# A nanobody against a thioredoxin family protein

The surface this nanobody covers runs from a short helix, across a loop bearing a phenylalanine, to a strand and a second helix. It belongs to a thioredoxin family protein from Peptococcus simiae, and the sequence shown may be just one domain. All structures here are computed, and every outcome is a prediction rather than a measurement.

Target: METVAFSEDYLEGTVLLFFAGEDCGLCNGMRMKTERVLADRDLRLMEVDLAAVPQLRGTFGVFSFPTLLLLQDGRELVRTAGFFDFGPLEKTLDALGL

Starting nanobody: QVQLQESGGGLVQAGGSLRLSCAASGRTDSIAMMGWFRQAPGKEREFVAAVNWSDGSTYNADSVKGRFTISRDNAKNTVSLQMNSLKPEDTAVYYCAASVVPGYGRLGLVYWGQGTQVTVSS

Backbone model:
Amino acid sequence: METVAFSEDYLEGTVLLFFAGEDCGLCNGMRMKTERVLADRDLRLMEVDLAAVPQLRGTFGVFSFPTLLLLQDGRELVRTAGFFDFGPLEKTLDALGL
Amino acid sequence: QVQLQESGGGLVQAGGSLRLSCAASGRTDSIAMMGWFRQAPGKEREFVAAVNWSDGSTYNADSVKGRFTISRDNAKNTVSLQMNSLKPEDTAVYYCAASVVPGYGRLGLVYWGQGTQVTVSS
């Protein structure tokens, strides 16, 4: 999973944003599982660098870590947090042809 | 659908206290997290505090740790934010928010209240 400084260009089209925090014991496991589960998808998967853009937690309403958000043109379609449930996410991706 | 209604905002002197409440109604059986975000004029909305609905775990932003305490009401479907040692920089519109789990024909979303103003004068 690539960690890049967030820019508005990453909001165009469909993107999956991963939010992690410091001292997050579950984050490494969920990051790895996310990459594995979605490996064959035509989907941009990005980790948000909250040290660089801390305001994005409030912008997207991120309560806890880890959190995974699917966005389309800046609009949230689905989220999961904690122990991720990939079912609804994969159904949404299937509907989008991704 | 989840409806959220905040209450308890107002004007208070620096060093004072306020207690915010948020009541949830509608399809509340799918709530996973409830909490508070705030937005000061000209700034982006920021996380304040949250509680996990099932196990009661709480989370606080560093800027409010030790001063704000989030709690779940025993009557269910209500969260409260006790705000102590208030500072002028705590001035903001405080929004209640709730996340829901997938199911009930829904794709895990966040619902927002309309906000309540907190003003801390120096």
């Amino acid at each position: 999973m690539e960690t890049v400084a967030f820019s508005e260009d990453y909001l165009e089209g469909t993107v999956l944003l991963f939010f992690a925090g410091e001292d997050c014991g579950l984050c490494n496991g969920m990051r790895m599982k996310t990459e594995r589960v979605l490996a064959d998808r035509d989907l941009r998967l990005m980790e948000v660098d909250l040290a660089a853009v801390p305001q994005l937690r409030g912008t997207f309403g991120v309560f806890s870590f880890p959190t995974l958000l699917l966005l389309q043109d800046g609009r949230e379609l689905v989220r999961t947090a904690g122990f991720f449930d990939f079912g609804p996410l994969e159904k949404t991706l299937d509907a989008l042809g991704l | 659908q989840v409806q959220l209604q905040e209450s308890g905002g107002g004007l208070v002197q620096a060093g004072g206290s306020l207690r915010l409440s948020c009541a949830a109604s509608g399809r509340t059986d799918s709530i996973a997290m409830m909490g508070w975000f705030r937005q000061a004029p000209g700034k982006e909305r920021e996380f304040v505090a949250a509680v996990n609905w099932s196990d009661g775990s709480t989370y606080n932003a560093d800027s409010v740790k030790g001063r704000f305490t989030i709690s779940r009401d025993n009557a269910k479907n209500t969260v409260s934010l006790q705000m102590n040692s208030l500072k002028p920089e705590d001035t903001a519109v405080y929004y209640c928010a709730a996340s829901v789990v997938p199911g009930y024909g829904r794709l895990g979303l966040v619902y927002w209240g309309q906000g309540t103003q907190v003003t801390v004068s120096s």

Numbering is sequential along each chain, not by an antibody scheme. At the outset, the binder's M33, F37, F47, A50, A97, S99 and V110 surround the target's F63. Each mutant is made from the incumbent, the best design so far, and compared with it. Edits always refer to the binder.

## The rim and center of the interface

True or false: Y59W+L107I would boost the binder's affinity for the target? False; predicted affinity goes down. The binder's Y59, in CDR2, rests against target S64, while L107, in CDR3, grazes target L77, V78 and T92. Both edits keep the general chemistry but change the shape. The mutant cannot be placed reliably, so the contacts do not reveal which edit is responsible.

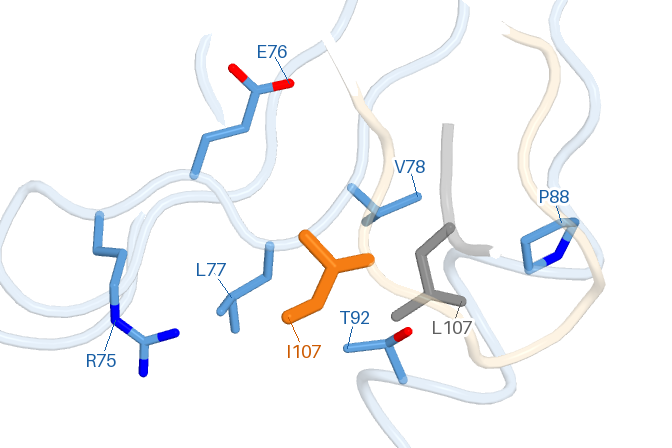
L107I overlaid on the earlier pose near target L77, V78 and T92, with the old side chain gray, the new one orange and target residues blue. Each close-up shows one of several predicted models, with close polar atoms joined by dashes; the discussion ignores those that don't recur across predictions.

If G35V+A97V went into the binder, would the complex be more or less stable? Much less stable, the prediction says. G35 in CDR1 just brushes the target's F63, and A97 in CDR3 lies against it. With two valines there, no convincing complex forms, perhaps because they take up room the ring needs.

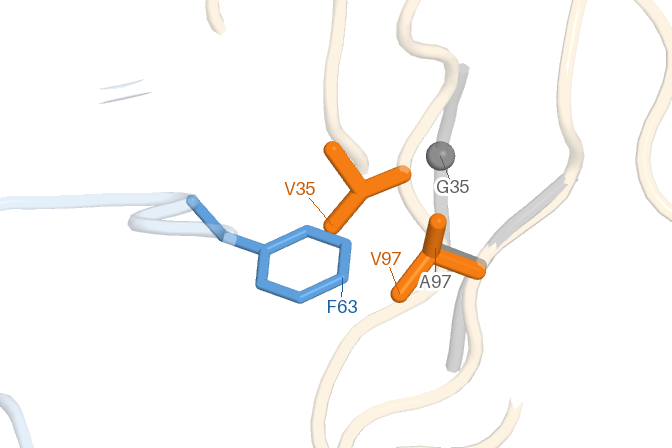
G35V and A97V overlaid on the earlier pose beside target F63.

How, does A97W+G108K change binding? It sharply erodes predicted binding. A large indole replaces the methyl group beside target F63, and lysine replaces a CDR3 glycine that skims target E76, V78 and R79. The binding position becomes uncertain. Crowding at F63 or a positive charge near R79 could be the cause.

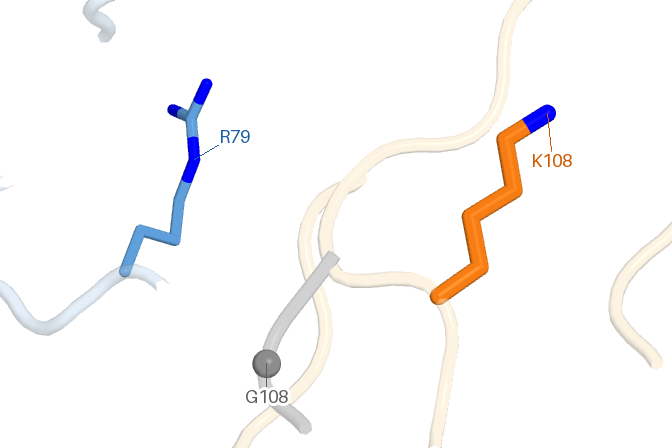
G108K overlaid on the earlier pose beside target R79.

## CDR3 along the target's strand

What is your verdict on R106G+L107V: a help, a hindrance or neither? A help to predicted binding. Position 106 has no steady target contact before or after, but V107 settles against target L77 and V78, which leucine only grazed. The shorter side chain may fit this hydrophobic stretch better, or glycine may let the loop bend toward it. This mutant becomes the incumbent, carrying both edits forward.

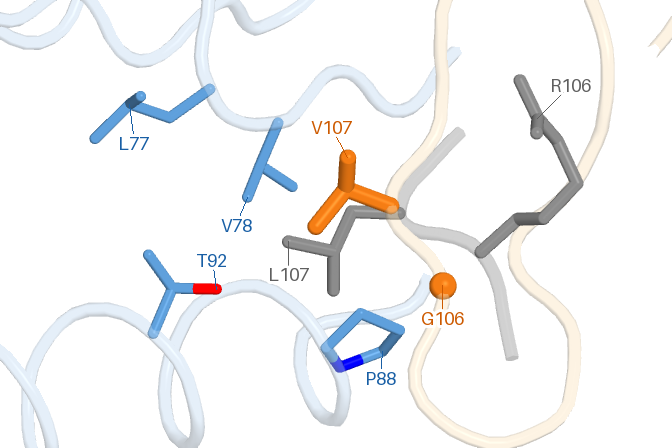
R106G and L107V with target L77, V78, P88 and T92.

Would V107L+L109Y be a gain or a loss for binding? A large predicted loss. The valine touching target L77 and V78 reverts to leucine, and L109, in light contact with target R79, becomes aromatic. No dependable pose remains. The starting design docks with leucine at 107, which casts suspicion on the tyrosine without isolating it.

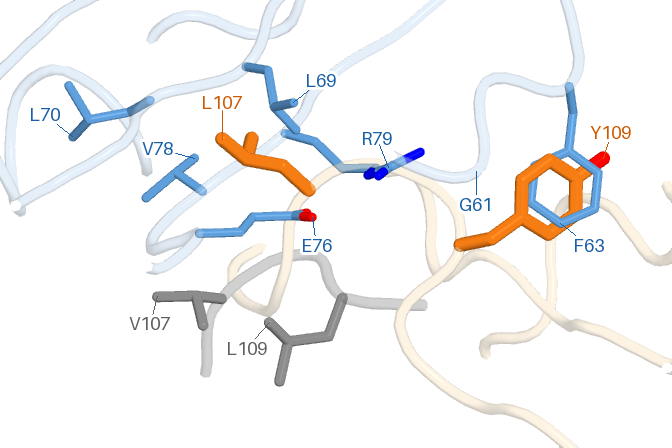
V107L and L109Y overlaid on the earlier pose near target F63, V78 and R79.

True or false: V107W+V110M would raise affinity? True, predicted affinity goes up. Where valine touched target L77 and V78, W107 spreads across L68, L70, V78, R79, T80, L89 and T92 and hydrogen-bonds to the backbone of L89. An indole plausibly suits this leucine-rich pocket between sheet and helix, offering a broad nonpolar face and one hydrogen-bond donor. M110 keeps valine's contacts with target F63 and R79 and adds G61.

Hydrogen bonds also appear from the binder's R45 to the backbone of target T59, from the G106 backbone to target T80, and between the backbones of G108 and target R79. Both edits join the incumbent.

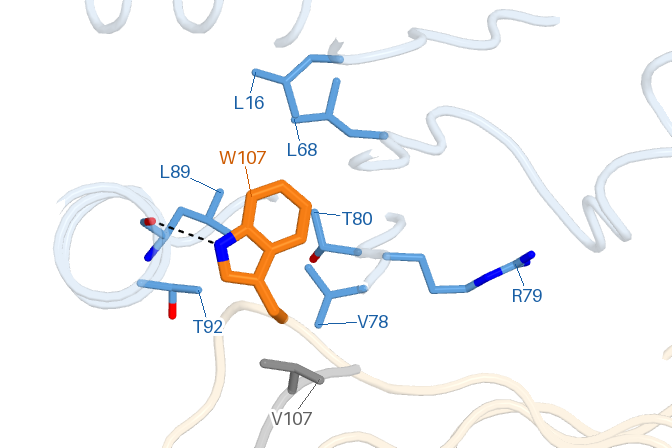
V107W, with the old binder laid onto the new pose, among target L16, L68, V78, T80, L89 and T92.

## Side chains of CDR1 and CDR3

With M33K+M110Y in the binder, would the complex be more or less stable? Far less stable, as modelled. Both methionines touch the target's F63, and M110 also reaches target G61 and R79. The mutant has no reliable placement. Lysine may bring an unwelcome charge to the ring, and tyrosine may be too rigid for the space methionine fills.

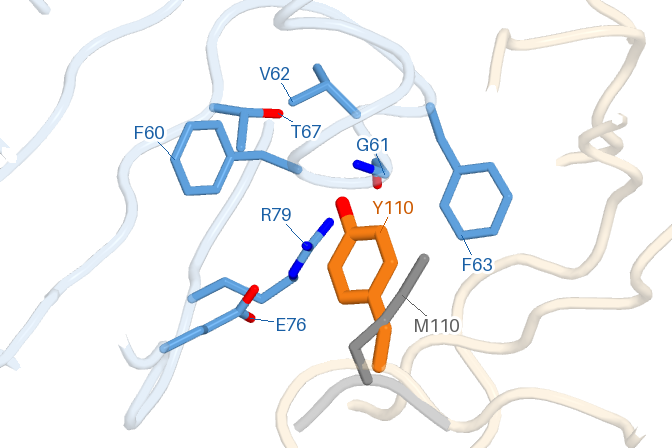
M110Y overlaid on the earlier pose near target G61, F63 and R79.

What does M33I+W107S do to binding? It severely erodes predicted binding, leaving no trustworthy pose. Serine is too small to cover the target's L68, L70 and L89 as tryptophan does, so an emptied pocket is a likely cause. Branched isoleucine at 33 may also fit less well against target F63.

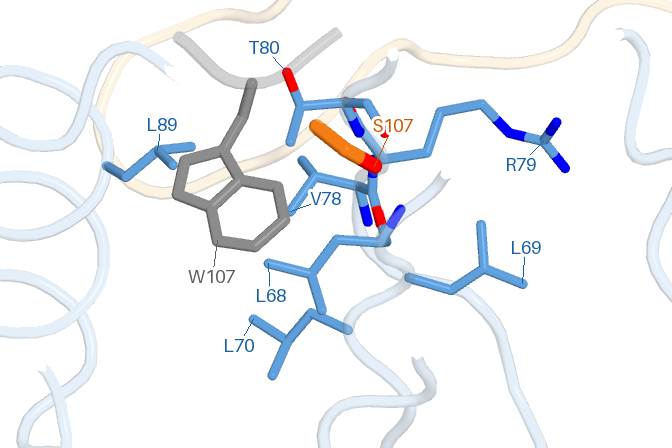
W107S overlaid on the earlier pose near target L68, L70, T80 and L89.

Is W107K+M110D a help, a hindrance or neither? A major hindrance in the prediction, and the docking becomes uncertain. Charges replace the tryptophan in the target's leucine pocket and the methionine against its G61, F63 and R79. Aspartate could in principle pair with R79, but the cost of burying charges probably outweighs any such benefit.

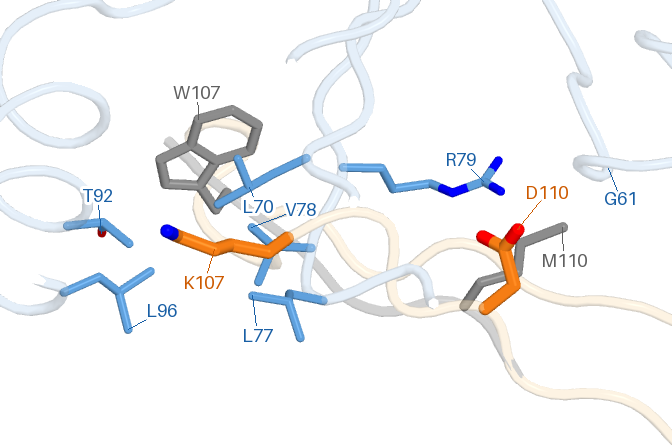
W107K and M110D overlaid on the earlier pose near target G61, L70, V78 and R79.

## Around the target's F63

Would G35Y+A50G be a gain or a loss? A heavy loss for computed binding. Tyrosine adds a whole ring where G35 only brushes target F63, while CDR2 gives up the A50 methyl group that touches it. No credible complex results, suggesting that space opened on one side cannot pay for bulk added on another.

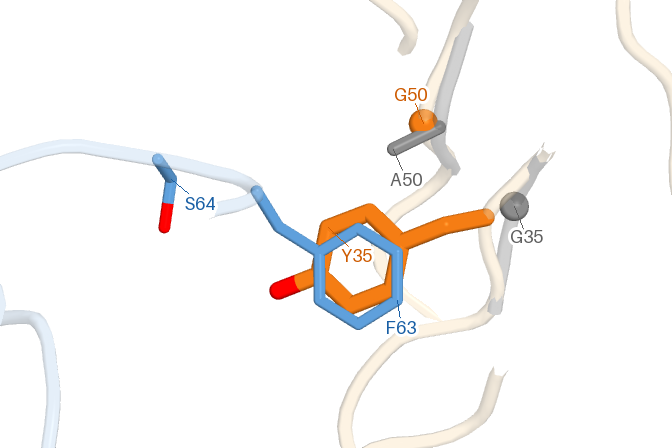
G35Y and A50G overlaid on the earlier pose beside target F63 and S64.

True or false: A97V+S99W would strengthen binding? False; predicted affinity falls steeply. Both original side chains are small and touch target F63, and with both enlarged the binder finds no settled position. A97V has now appeared in two losing mutants, though tryptophan could also be crowding the ring.

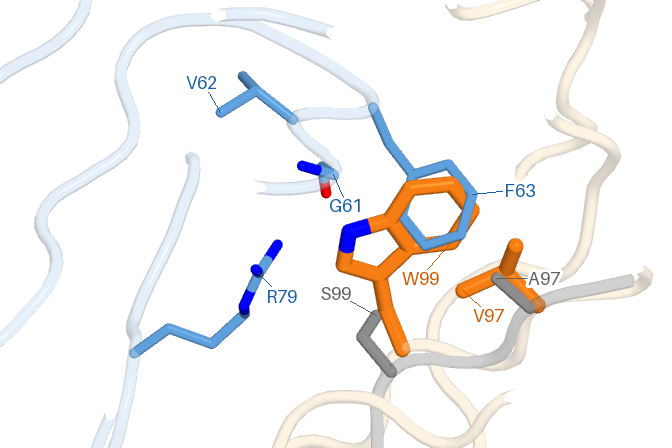
A97V and S99W overlaid on the earlier pose near target G61, V62, F63 and R79.

Would S99Y+V101R make the complex more or less stable? More stable, according to the model. Y99 keeps serine's contact with target F63, extends to R79 and T80, and hydrogen-bonds to the R79 backbone. Its ring and hydroxyl seem suited to bridging the target's loop and strand. V101 had no steady contact, whereas R101 hydrogen-bonds to the backbone of target A81.

The binder's M33 and Y59 also gain contact with target S64, and Y104 with target F83, although M110 loses target G61. Both edits pass into the new incumbent.

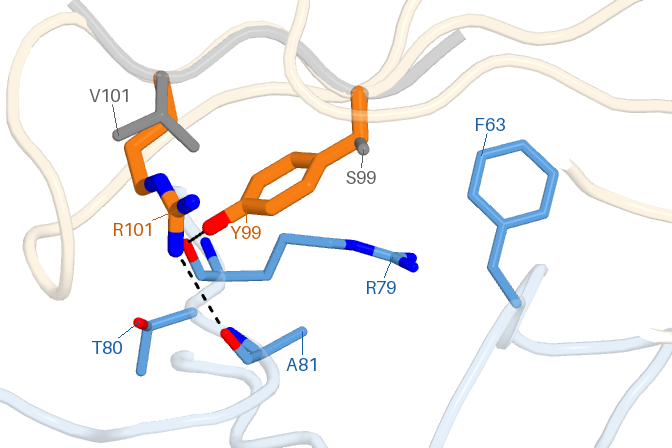
S99Y and V101R with target F63, R79, T80 and A81.

How does Y99E+G105K affect binding? It greatly erodes predicted binding. E99 still touches target F63 but loses R79, T80 and the hydrogen bond. G105 bonded through its backbone to target T80 and the D85 backbone, whereas K105 merely brushes D85. The binder also loses the R101 bond to target A81 and the Y59 contact with target S64, and W107 trades target L70 for P88. Charges complementary to the target's R79 and D85 apparently cannot replace a close fit.

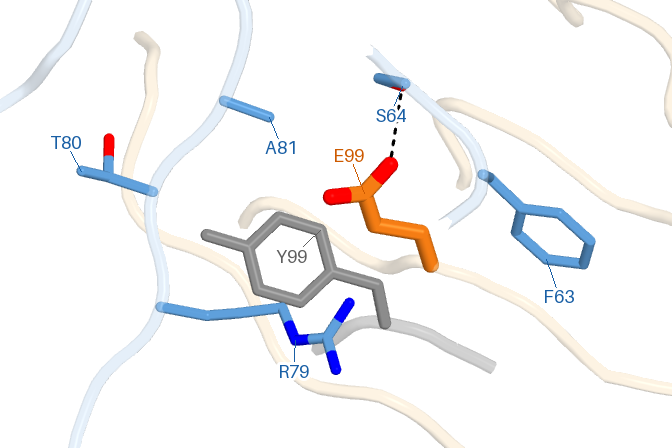
Y99E with target F63, S64, R79, T80 and A81.

Your verdict on M33G+G35S: help, hindrance or neither? A serious hindrance to modelled binding. The edits remove the methionine covering target F63 and S64 and put a hydroxyl where glycine sat near the ring. The pose is no longer well defined, possibly because the lining around F63 becomes less complete and more polar.

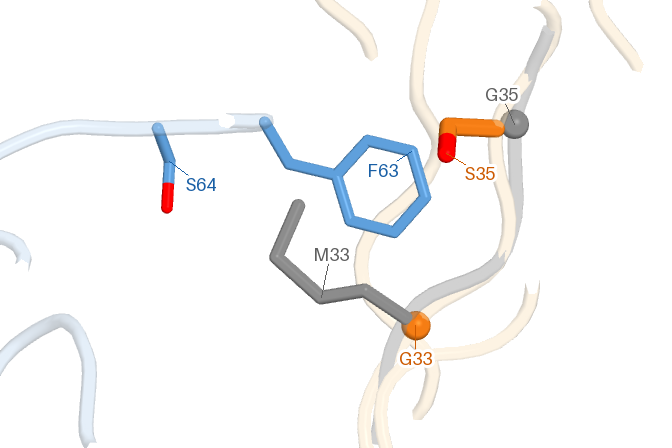
M33G and G35S overlaid on the earlier pose beside target F63 and S64.

## The CDR3 backbone and its neighbors

Is G106Y+M110Q a gain or a loss? A large loss, by prediction, with no convincing placement. G106 hydrogen-bonds through its backbone to target T80, perhaps in a conformation that tyrosine adopts less easily. Glutamine resembles methionine in length but brings a polar amide to the contact with target F63 and R79.

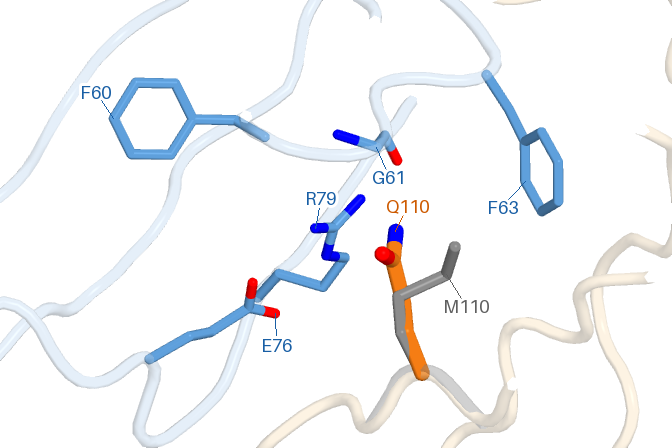
M110Q overlaid on the earlier pose near target G61, F63, E76 and R79.

True or false: G35S+G108K would increase affinity? False; expected affinity drops sharply, and the complex cannot be modelled reliably. G35 lies near target F63, and G108 pairs backbone to backbone with target R79. Both sites may need the room that glycine leaves. Each edit has appeared in another losing mutant, but neither is tested alone.

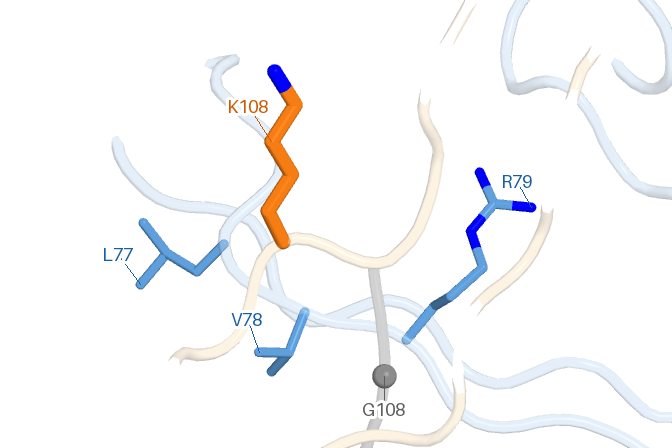
G108K overlaid on the earlier pose near target L77, V78 and R79.

If Y99V+W107E went in, would the complex be more or less stable? Its predicted stability is far lower, and no firm pose emerges. Valine lacks the reach and hydroxyl that let Y99 bridge target F63 and the R79 backbone. Glutamate brings charge to the pocket where W107 meets target L68, L70, L89 and L93. Both edits plausibly remove an anchor.

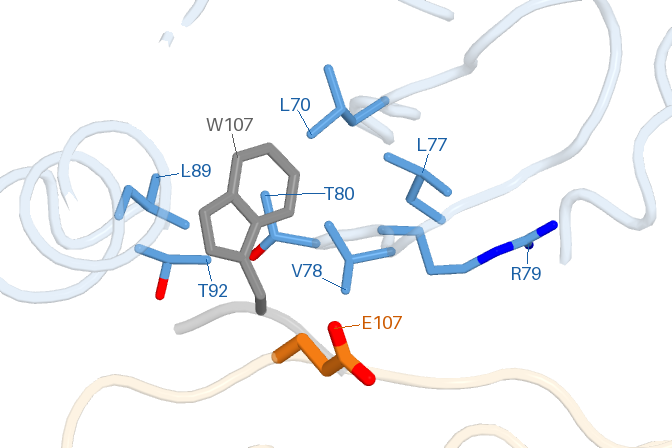
W107E overlaid on the earlier pose near target L70, V78, T80, L89 and T92.

## What this target wants

The best design overall carries S99Y+V101R+R106G+L107W+V110M relative to the start. Its predicted binding is far better, and its interface is modelled with confidence.

Final nanobody: QVQLQESGGGLVQAGGSLRLSCAASGRTDSIAMMGWFRQAPGKEREFVAAVNWSDGSTYNADSVKGRFTISRDNAKNTVSLQMNSLKPEDTAVYYCAAYVRPGYGGWGLMYWGQGTQVTVSS

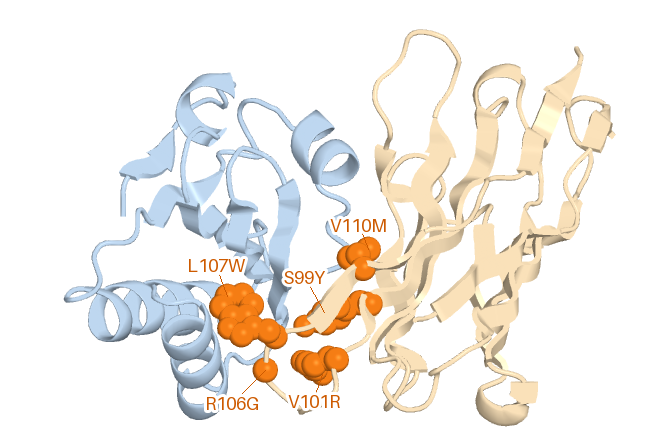
The whole final complex, with the target pale blue, the binder pale orange and side chains that differ from the start as orange spheres.

Because edits come in pairs, the preferences at single positions are inferences. The predictions favor a snug, largely nonpolar cradle for the target's F63, made from the binder's M33, F37, F47, A50, A97 and M110, with G35 leaving room. Beside it, the framework's R45 bonds to the backbone of target G58 and T59.

In CDR3, they favor tryptophan at 107 to fill the target's leucine pocket, tyrosine at 99 to link target F63 with the strand, and arginine at 101 to reach the backbone of target A81. Glycines at 105, 106 and 108 appear to let the loop lie close enough for backbone hydrogen bonds to target R79, T80 and D85.

The predictions argue against added bulk at 35 or 97, small polar or charged residues at 107, polar or aromatic replacements for M110, and losing M33, Y99 or those loop glycines. Shape, nonpolar contact and backbone hydrogen bonds appear to matter more here than matching the target's charges.